Q: The target is a bacterial PIN domain nuclease: MNFMNDNWFIDTNILIYAYDKEAGSKHQIAKEIITQCWEQRIGVISVQVLCEFFVRVTRVSSIIIDVEEAESIVHNLIMNWRVIYPDSILVMEAIQGWRKHQFSFWDAFIWASAKKARTQRLYSEDFQHKQIVEGVQFVNPFIAGNEGIICG

The starting minibinder is: SNEEAARKITDPEDKAYFFKVMREGEKELEKLKEAGNEKDAKIVERYLRLLRKLASKGTPKSISELRLFLREFLKAIEQGNVRGSIFFIKLFEP

Predicted complex (target, then binder):
């Protein structure tokens, strides 16, 4: 009997697609992932994800969300989801990931955050689907032609 | 109307819950208007319209989303934090 919760670390691009009405099937898929995170209370994000999301939805995108509304969205995530905070150990993990695993640096930081969170799954468009790196499995929900919930 | 929006909800427990949360939302809207809190009142009005829209679709997916949105709305009302509802409004509003 398995009593451990399987939490999902959500990368910025998933959140962006969930609010991007013009993204077609990626919008619908991302919306389902975010909804499932709420239903099951399994969503995990990092401070980096929150910052990137805020910048993207208020400045440069097809998404029209004003600053006050974007602030409310970010605040709601902080109050209800698990948020991973950076520390010096996380920085060194990110540098190692960049060097050792050929991630871009900011992707390495996302990966390091998911590792710190002990999440088994990192949902993102930017990593190699199904690859496992130091206990973190990357899930790209958009590449297998899946239209519904992935890895439920 | 809430009755019209709920016609396609087939599960009686879902229907009863919908009416309960809508009543609580309408009470909160009235309180906010009486307090002169126009910004939060607008948020509650938008959320109530979203709930009616989800209920009126009646598909299994829309009802699943409705259950979540009803739960989180009631929580937001009870905690005095209806502004957090913007999360769901912006996510699902057309």
């Amino acid at each position: 009997m398995n009593f451990m919760n399987d939490n999902w670390f959500i990368d910025t691009n998933i959140l962006i697609y969930a609010y991007d009405k013009e993204a077609g099937s990626k919008h619908q898929i991302a919306k389902e992932i975010i909804t499932q995170c709420w239903e099951q209370r399994i969503g995990v994000i990092s401070v980096q994800v929150l910052c990137e999301f805020f910048v993207r939805v208020t400045r440069v995108s097809s998404i029209i969300i004003d600053v006050e509304e974007a602030e409310s969205i970010v605040h709601n995530l902080i109050m209800n989801w698990r948020v991973i905070y950076p520390d010096s150990i996380l920085v060194m993990e990110a540098i190692q990931g960049w060097r050792k695993h050929q991630f871009s640096f900011w992707d390495a930081f996302i990966w390091a955050s998911a590792k710190k969170a002990r999440t088994q799954r990192l949902y993102s468009e930017d990593f190699q689907h199904k690859q496992i790196v130091e206990g973190v499995q990357f899930v790209n929900p958009f590449i297998a032609g899946n239209e519904g919930i992935i890895c439920g | 109307s809430n009755e019209e929006a709920a016609r396609k909800i087939t599960d009686p427990e879902d229907k009863a819950y919908f009416f309960k949360v809508m009543r609580e939302g309408e009470k909160e809207l009235e309180k906010l208007k009486e307090a002169g809190n126009e910004k939060d009142a607008k948020i509650v009005e938008r959320y109530l319209r979203l709930l009616r829209k989800l209920a009126s679709k009646g598909t299994p997916k829309s009802i699943s989303e409705l259950r979540l949105f009803l739960r989180e709305f009631l929580k937001a009302i009870e905690q005095g934090n209806v502004r957090g509802s913007i999360f769901f409004i912006k996510l699902f509003e057309p």

A: All structures and outcomes here are computed predictions, untested by experiment.

Q: With the starting design as the reference, the first round is R46K+L91F. Binder Arg46 forms a salt bridge with target Glu69, while Leu91 rests against target Ala18, Tyr19 and Lys31 and hydrogen-bonds through its backbone to Lys21. What happens?

A: The pair is predicted to impair binding greatly. No reliable bound arrangement emerges, and neither substitution can be blamed individually.

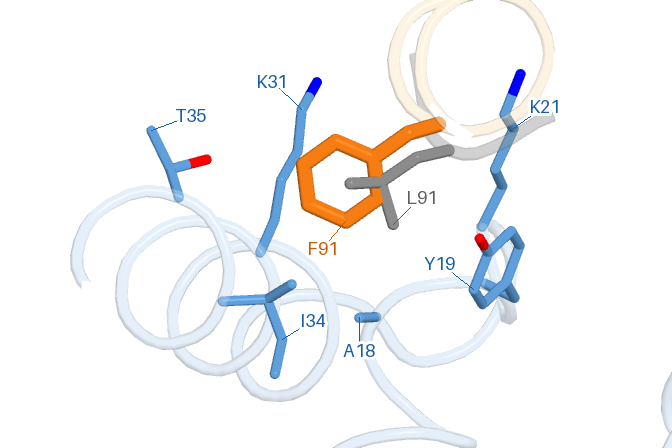
L91F near target Ala18, Tyr19 and Lys31, with the old side chain gray, the new one orange and target residues blue. Each close-up shows one of several predicted models, with close polar atoms joined by dashes; the text follows the consensus of the predictions, so the two can differ.

Q: What about K90Y? Binder Lys90 lies against target Tyr19 and Ile73, pairs with Glu69 and bonds through its backbone to Lys21.

A: This is a poorer predicted binder, and its placement is uncertain. Tyrosine cannot form a salt bridge, which may be the cost.

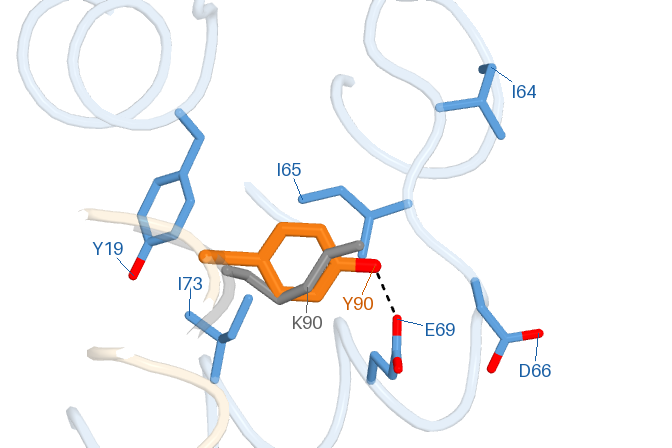
K90Y beside target Tyr19, Glu69 and Ile73.

Q: And K61L+G84A? Binder Lys61 pairs with target Glu32, and Gly84 just grazes target Asn76.

A: Predicted affinity is far lower, with no dependable model of the complex. Losing a charge pair or crowding the glycine's site could each contribute.

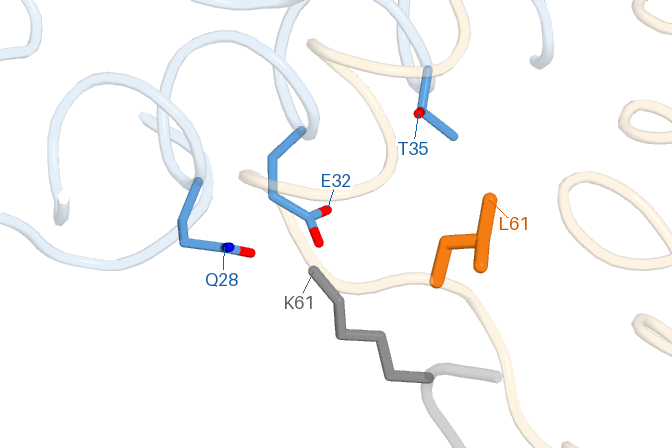
K61L laid onto the earlier design's pose, near target Gln28, Glu32 and Thr35.

Q: In L68K+F92W, binder Leu68 starts against target Trp38 and Glu39, and Phe92 against target Lys31. How does that fare?

A: It is computed to be unfavorable. The new contacts are unresolved, though a charge replacing a nonpolar contact, or a larger ring, might fit badly.

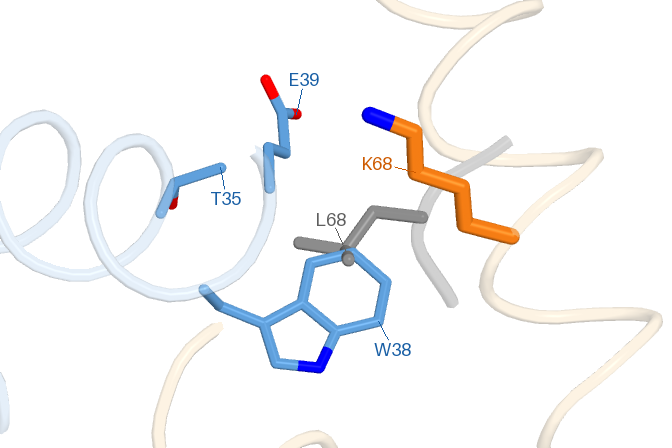
L68K beside target Thr35, Trp38 and Glu39.

Q: What of K39H+F88I? Binder Lys39 makes a salt bridge with target Glu68, and Phe88 leans on target Trp38.

A: It is predicted to diminish binding. The binder cannot be placed reliably, so losing the charge pair or the aromatic contact is only a possible cause.

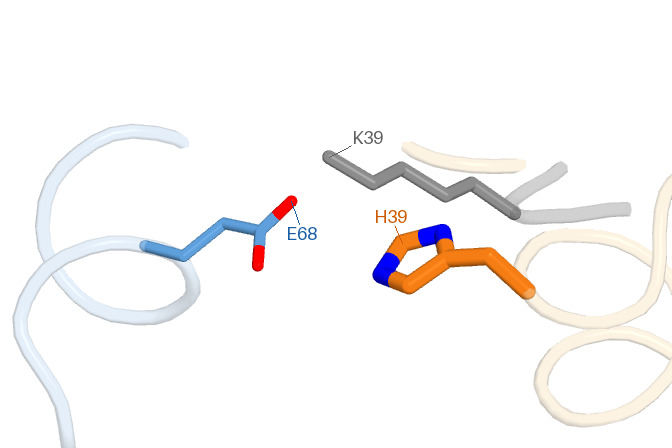
K39H with target Glu68.

Q: Next is F87S. Binder Phe87 sits among target Ile34, Trp38, Ile73, Asn76 and Leu77, its backbone bonded to Tyr19. What follows?

A: This is a far better predicted binder and becomes the reference. Ser87 keeps the backbone bond and adds a hydrogen bond to target Asn76. Binder Gln79 and Asn81 now reach target Met79, and Arg71 bonds to the backbone of target Glu39. Despite its contacts, the bulky ring may have kept the binder from settling closely.

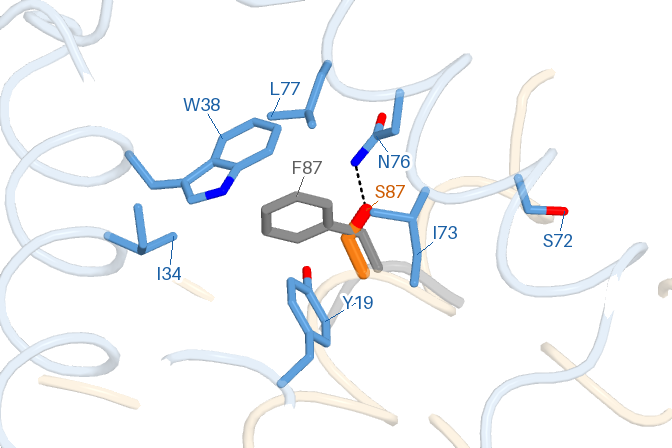
F87S among target Tyr19, Trp38, Ile73 and Asn76.

Q: How about E72Q+L91F? Binder Glu72 touches target Trp38, and Leu91 still meets target Ala18, Tyr19, Lys21 and Lys31.

A: Predicted affinity is lower. Gln72 keeps its contact, while Phe91 adds target Ile34 and moves its backbone bond from Lys21 to Lys31. Binder Lys90 loses target Ile64, Ile65 and Ile73, suggesting that the ring displaces its neighbor.

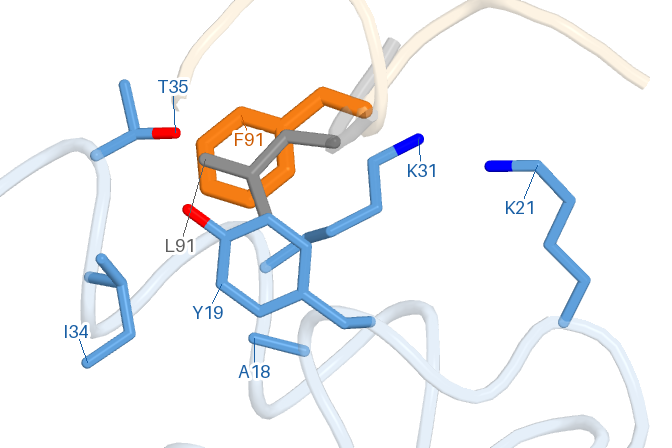
L91F near target Lys21, Lys31 and Ile34.

Q: And L68I+R71E? Binder Leu68 contacts target Trp38, while Arg71 bonds to the backbone of target Trp38 and Glu39, near the similarly charged Arg41.

A: The combination is computed to be unfavorable. Ile68 shifts to target Glu39, and Glu71 has no stable partner. A new salt bridge from binder Glu72 to target Arg41 apparently fails to offset the losses.

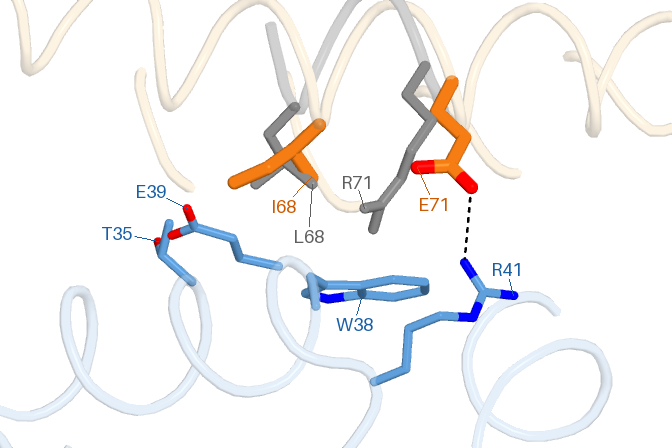
L68I+R71E with target Trp38, Glu39 and Arg41.

Q: What does N81I+F88L do? Binder Asn81 hydrogen-bonds to target Asn76 and touches Met79, and Phe88 meets target Trp38.

A: It is predicted to diminish binding sharply. Leu88 still reaches the tryptophan, but Ile81 only brushes target His75, and binder Gln79, Ile86 and Lys90 lose contacts. Isoleucine's side chain cannot hydrogen-bond, which plausibly contributes.

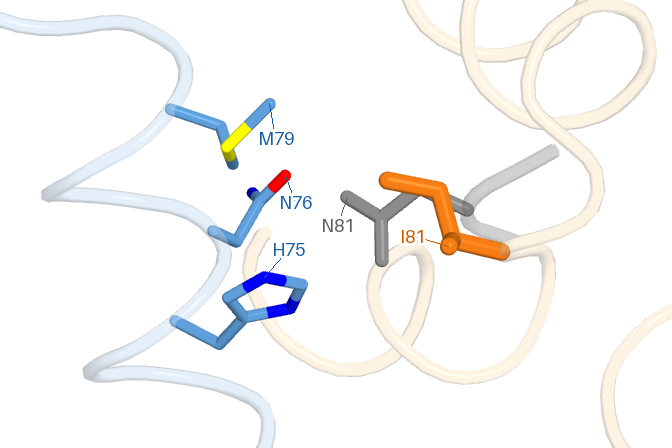
N81I near target His75, Asn76 and Met79.

Q: Then comes L68F+L91M, with binder Leu68 on target Trp38, and Leu91 on target Ala18, Tyr19 and Lys31. What is the result?

A: It is a poorer predicted binder. Phe68 adds target Glu39, and Met91 trades target Lys31 for Ile34. Binder Arg71 loses its bonds to the target backbone, perhaps crowded by the ring one helical turn away.

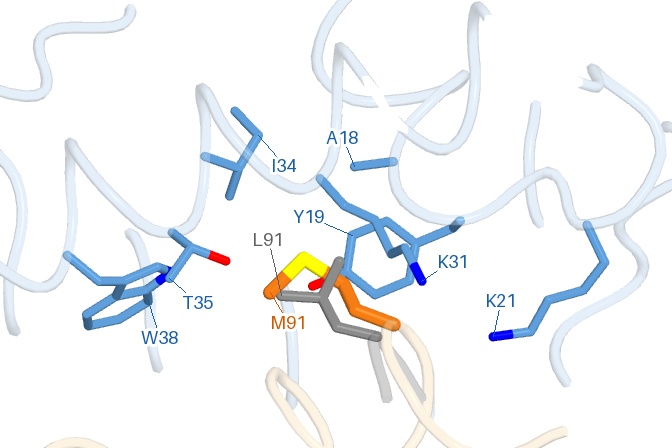
L91M among target Ala18, Tyr19, Lys31 and Ile34.

Q: What about S64R+K75N? Binder Ser64 scarcely reaches target Glu39, and Lys75 bonds to target Asn80 close to Arg41.

A: The pair is predicted to boost binding and is carried forward. Arg64 forms salt bridges with target Glu32 and Glu39, Asn75 keeps the bond to target Asn80, and binder Gln79 bonds there too. Binder Arg46 and Lys61 lose their salt bridges, and Asn81 leaves target Met79. The new charge pairs, reduced repulsion from target Arg41, or both may outweigh that.

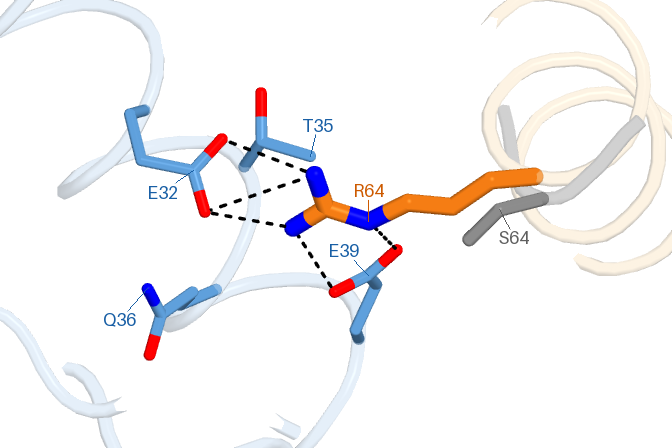
S64R with target Glu32 and Glu39.

Q: And R71S+I86L? Binder Arg71 holds the backbone of target Trp38 and Glu39, and Ile86 nestles against target Glu69, Ser72 and Ile73.

A: Predicted affinity is lower. Ser71 makes no lasting contact, and Leu86 retains only target Glu69. Serine is probably too short, and leucine's different branching may suit this patch less.

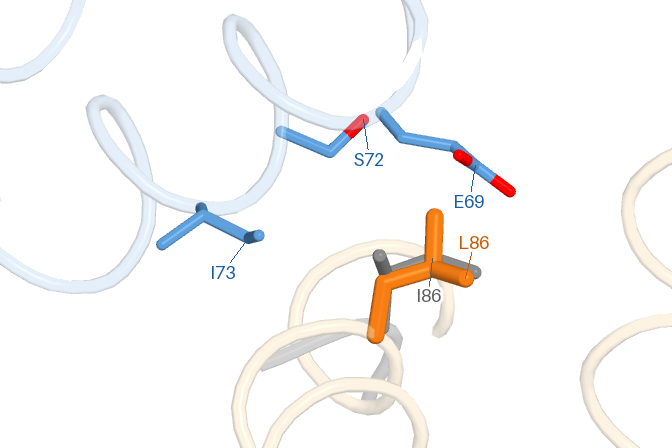
I86L beside target Glu69, Ser72 and Ile73.

Q: How does E93R+P94I fare? At the binder's tail, Glu93 bonds through its backbone to target Lys21, which Pro94 lightly brushes.

A: It is computed to be strongly unfavorable, leaving no trustworthy contacts to explain why. A positive charge near that lysine is one possibility.

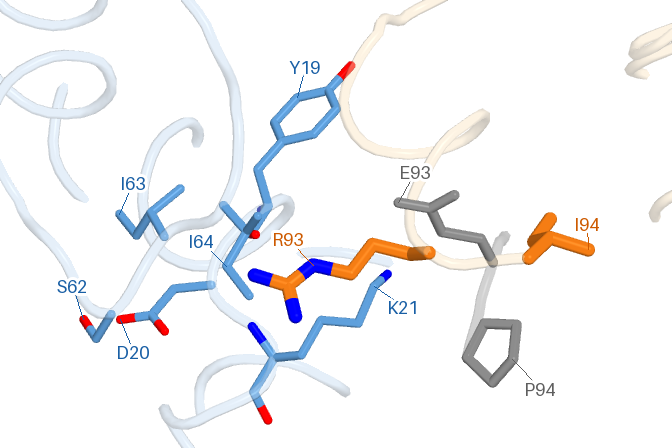
E93R+P94I laid onto the earlier design's pose, near target Asp20, Lys21 and Ile64.

Q: What of E65Y+F92Y? Binder Glu65 has no consistent partner, and Phe92 now only skims target Lys21 and Lys31.

A: This is predicted to improve binding and becomes the reference. Tyr65 rests on target Thr35, while Tyr92 lies along target Lys31 and hydrogen-bonds to Thr35. Rings bearing hydroxyls seem to suit this partly polar surface, though their contributions cannot be separated.

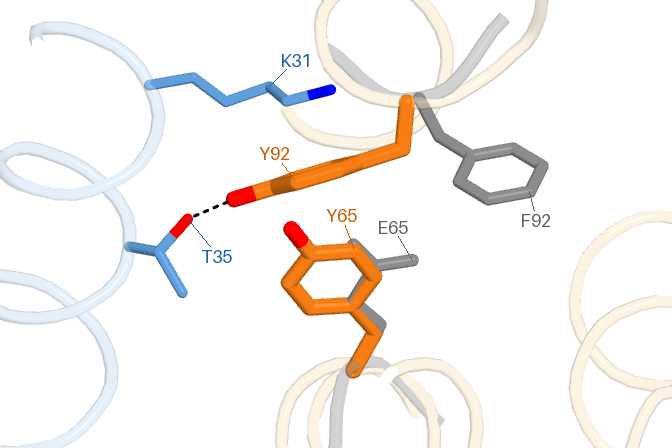
E65Y+F92Y with target Lys31 and Thr35.

Q: And L91Y? Binder Leu91 sits on target Ala18 and Tyr19, its backbone bonded to Lys21.

A: Predicted affinity is much lower. Tyr91 leaves target Ala18, lies against Tyr19 and Lys21, and hydrogen-bonds to Lys31 and Glu69. Binder Gly84 and Ile86 lose contacts. Together with the phenylalanine and methionine rounds, this suggests that leucine's shape helps keep the binder seated.

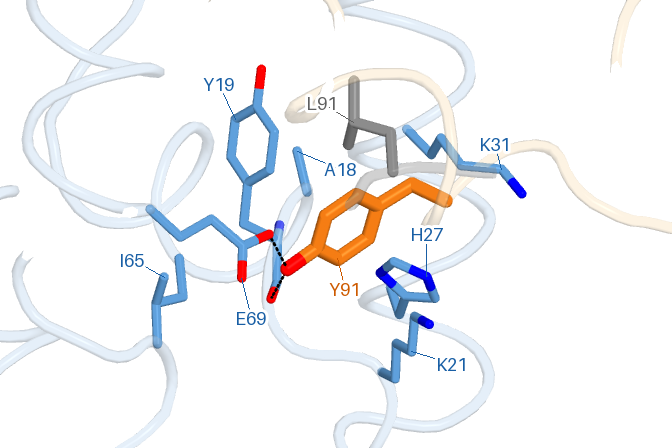
L91Y among target Tyr19, Lys21, Lys31 and Glu69.

Q: What does F88I do alone, given binder Phe88's contact with target Trp38?

A: It makes a far poorer predicted binder. Ile88 has no steady hold on the target, and binder Lys90 loses its bond to target Ile64 and its packing against Glu69. The shorter, branched side chain probably cannot cover the tryptophan as the ring does.

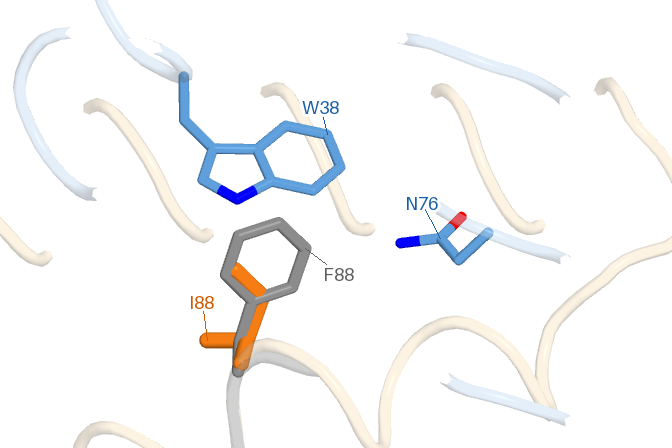
F88I near target Trp38 and Asn76.

Q: And G84A alone? Binder Gly84 now makes a backbone hydrogen bond to target Asn76.

A: It is predicted to impair binding. Ala84 presses against target Asn76 instead of bonding, and binder Asn81 loses its bond to that residue too. Even a methyl group appears to disturb this close polar fit.

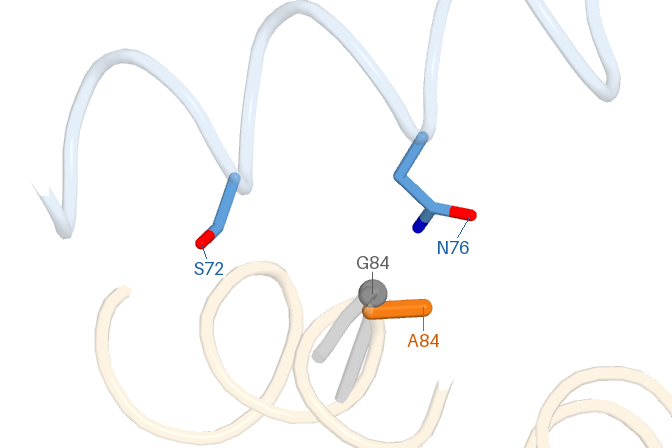
G84A beside target Ser72 and Asn76.

Q: How about S87P? Binder Ser87 hydrogen-bonds to target Asn76 and, through its backbone, to Tyr19.

A: The substitution is computed to be unfavorable. Pro87 keeps the backbone bond and touches target Trp38, Ile73 and Asn76, but binder Glu72 and Asn75 lose contacts. Like phenylalanine, proline lacks serine's hydroxyl, and added packing here and at binder Leu91 seemingly cannot compensate.

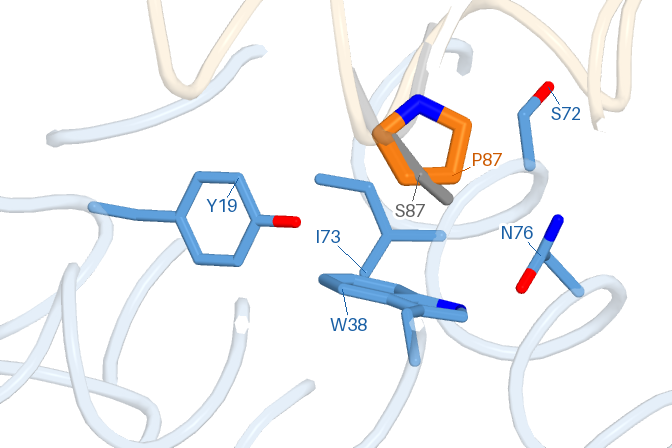
S87P among target Tyr19, Trp38, Ile73 and Asn76.

Q: Which design comes out best overall?

A: The one carrying S64R+E65Y+K75N+F87S+F92Y, a far better predicted binder than the start, with a confidently modelled interface: SNEEAARKITDPEDKAYFFKVMREGEKELEKLKEAGNEKDAKIVERYLRLLRKLASKGTPKSIRYLRLFLREFLNAIEQGNVRGSISFIKLYEP

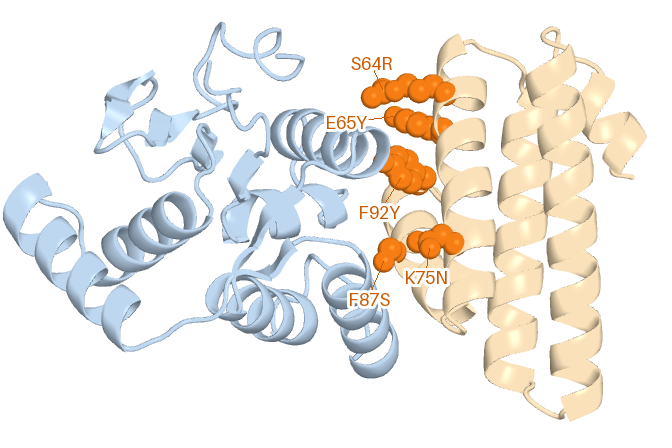
The final complex, with the target pale blue, the binder pale orange and side chains that differ from the start as orange spheres.

Q: So what does this target want from a binder?

A: The predictions favor an interface carried mainly by the binder's fourth and fifth helices. The clearest evidence, from single substitutions, concerns the fifth: tiny Gly84 and small, polar Ser87 beside target Asn76, aromatic Phe88 on target Trp38, positive Lys90 at target Glu69, and Leu91 against target Ala18 and Tyr19.

Paired substitutions give more tentative support to Arg64 between target Glu32 and Glu39, Tyr65 and Tyr92 around target Thr35, and long Arg71 reaching the target backbone. They also favor neutral hydrogen-bonding side chains at binder Asn75 and Asn81, and keeping nonpolar Leu68 and Ile86.

The predictions disfavor aromatic rings at binder position 91, isoleucine at 88, and nonpolar replacements in the hydrogen-bond network around target Asn76. Extra packing at one position tends not to pay when established contacts elsewhere are lost.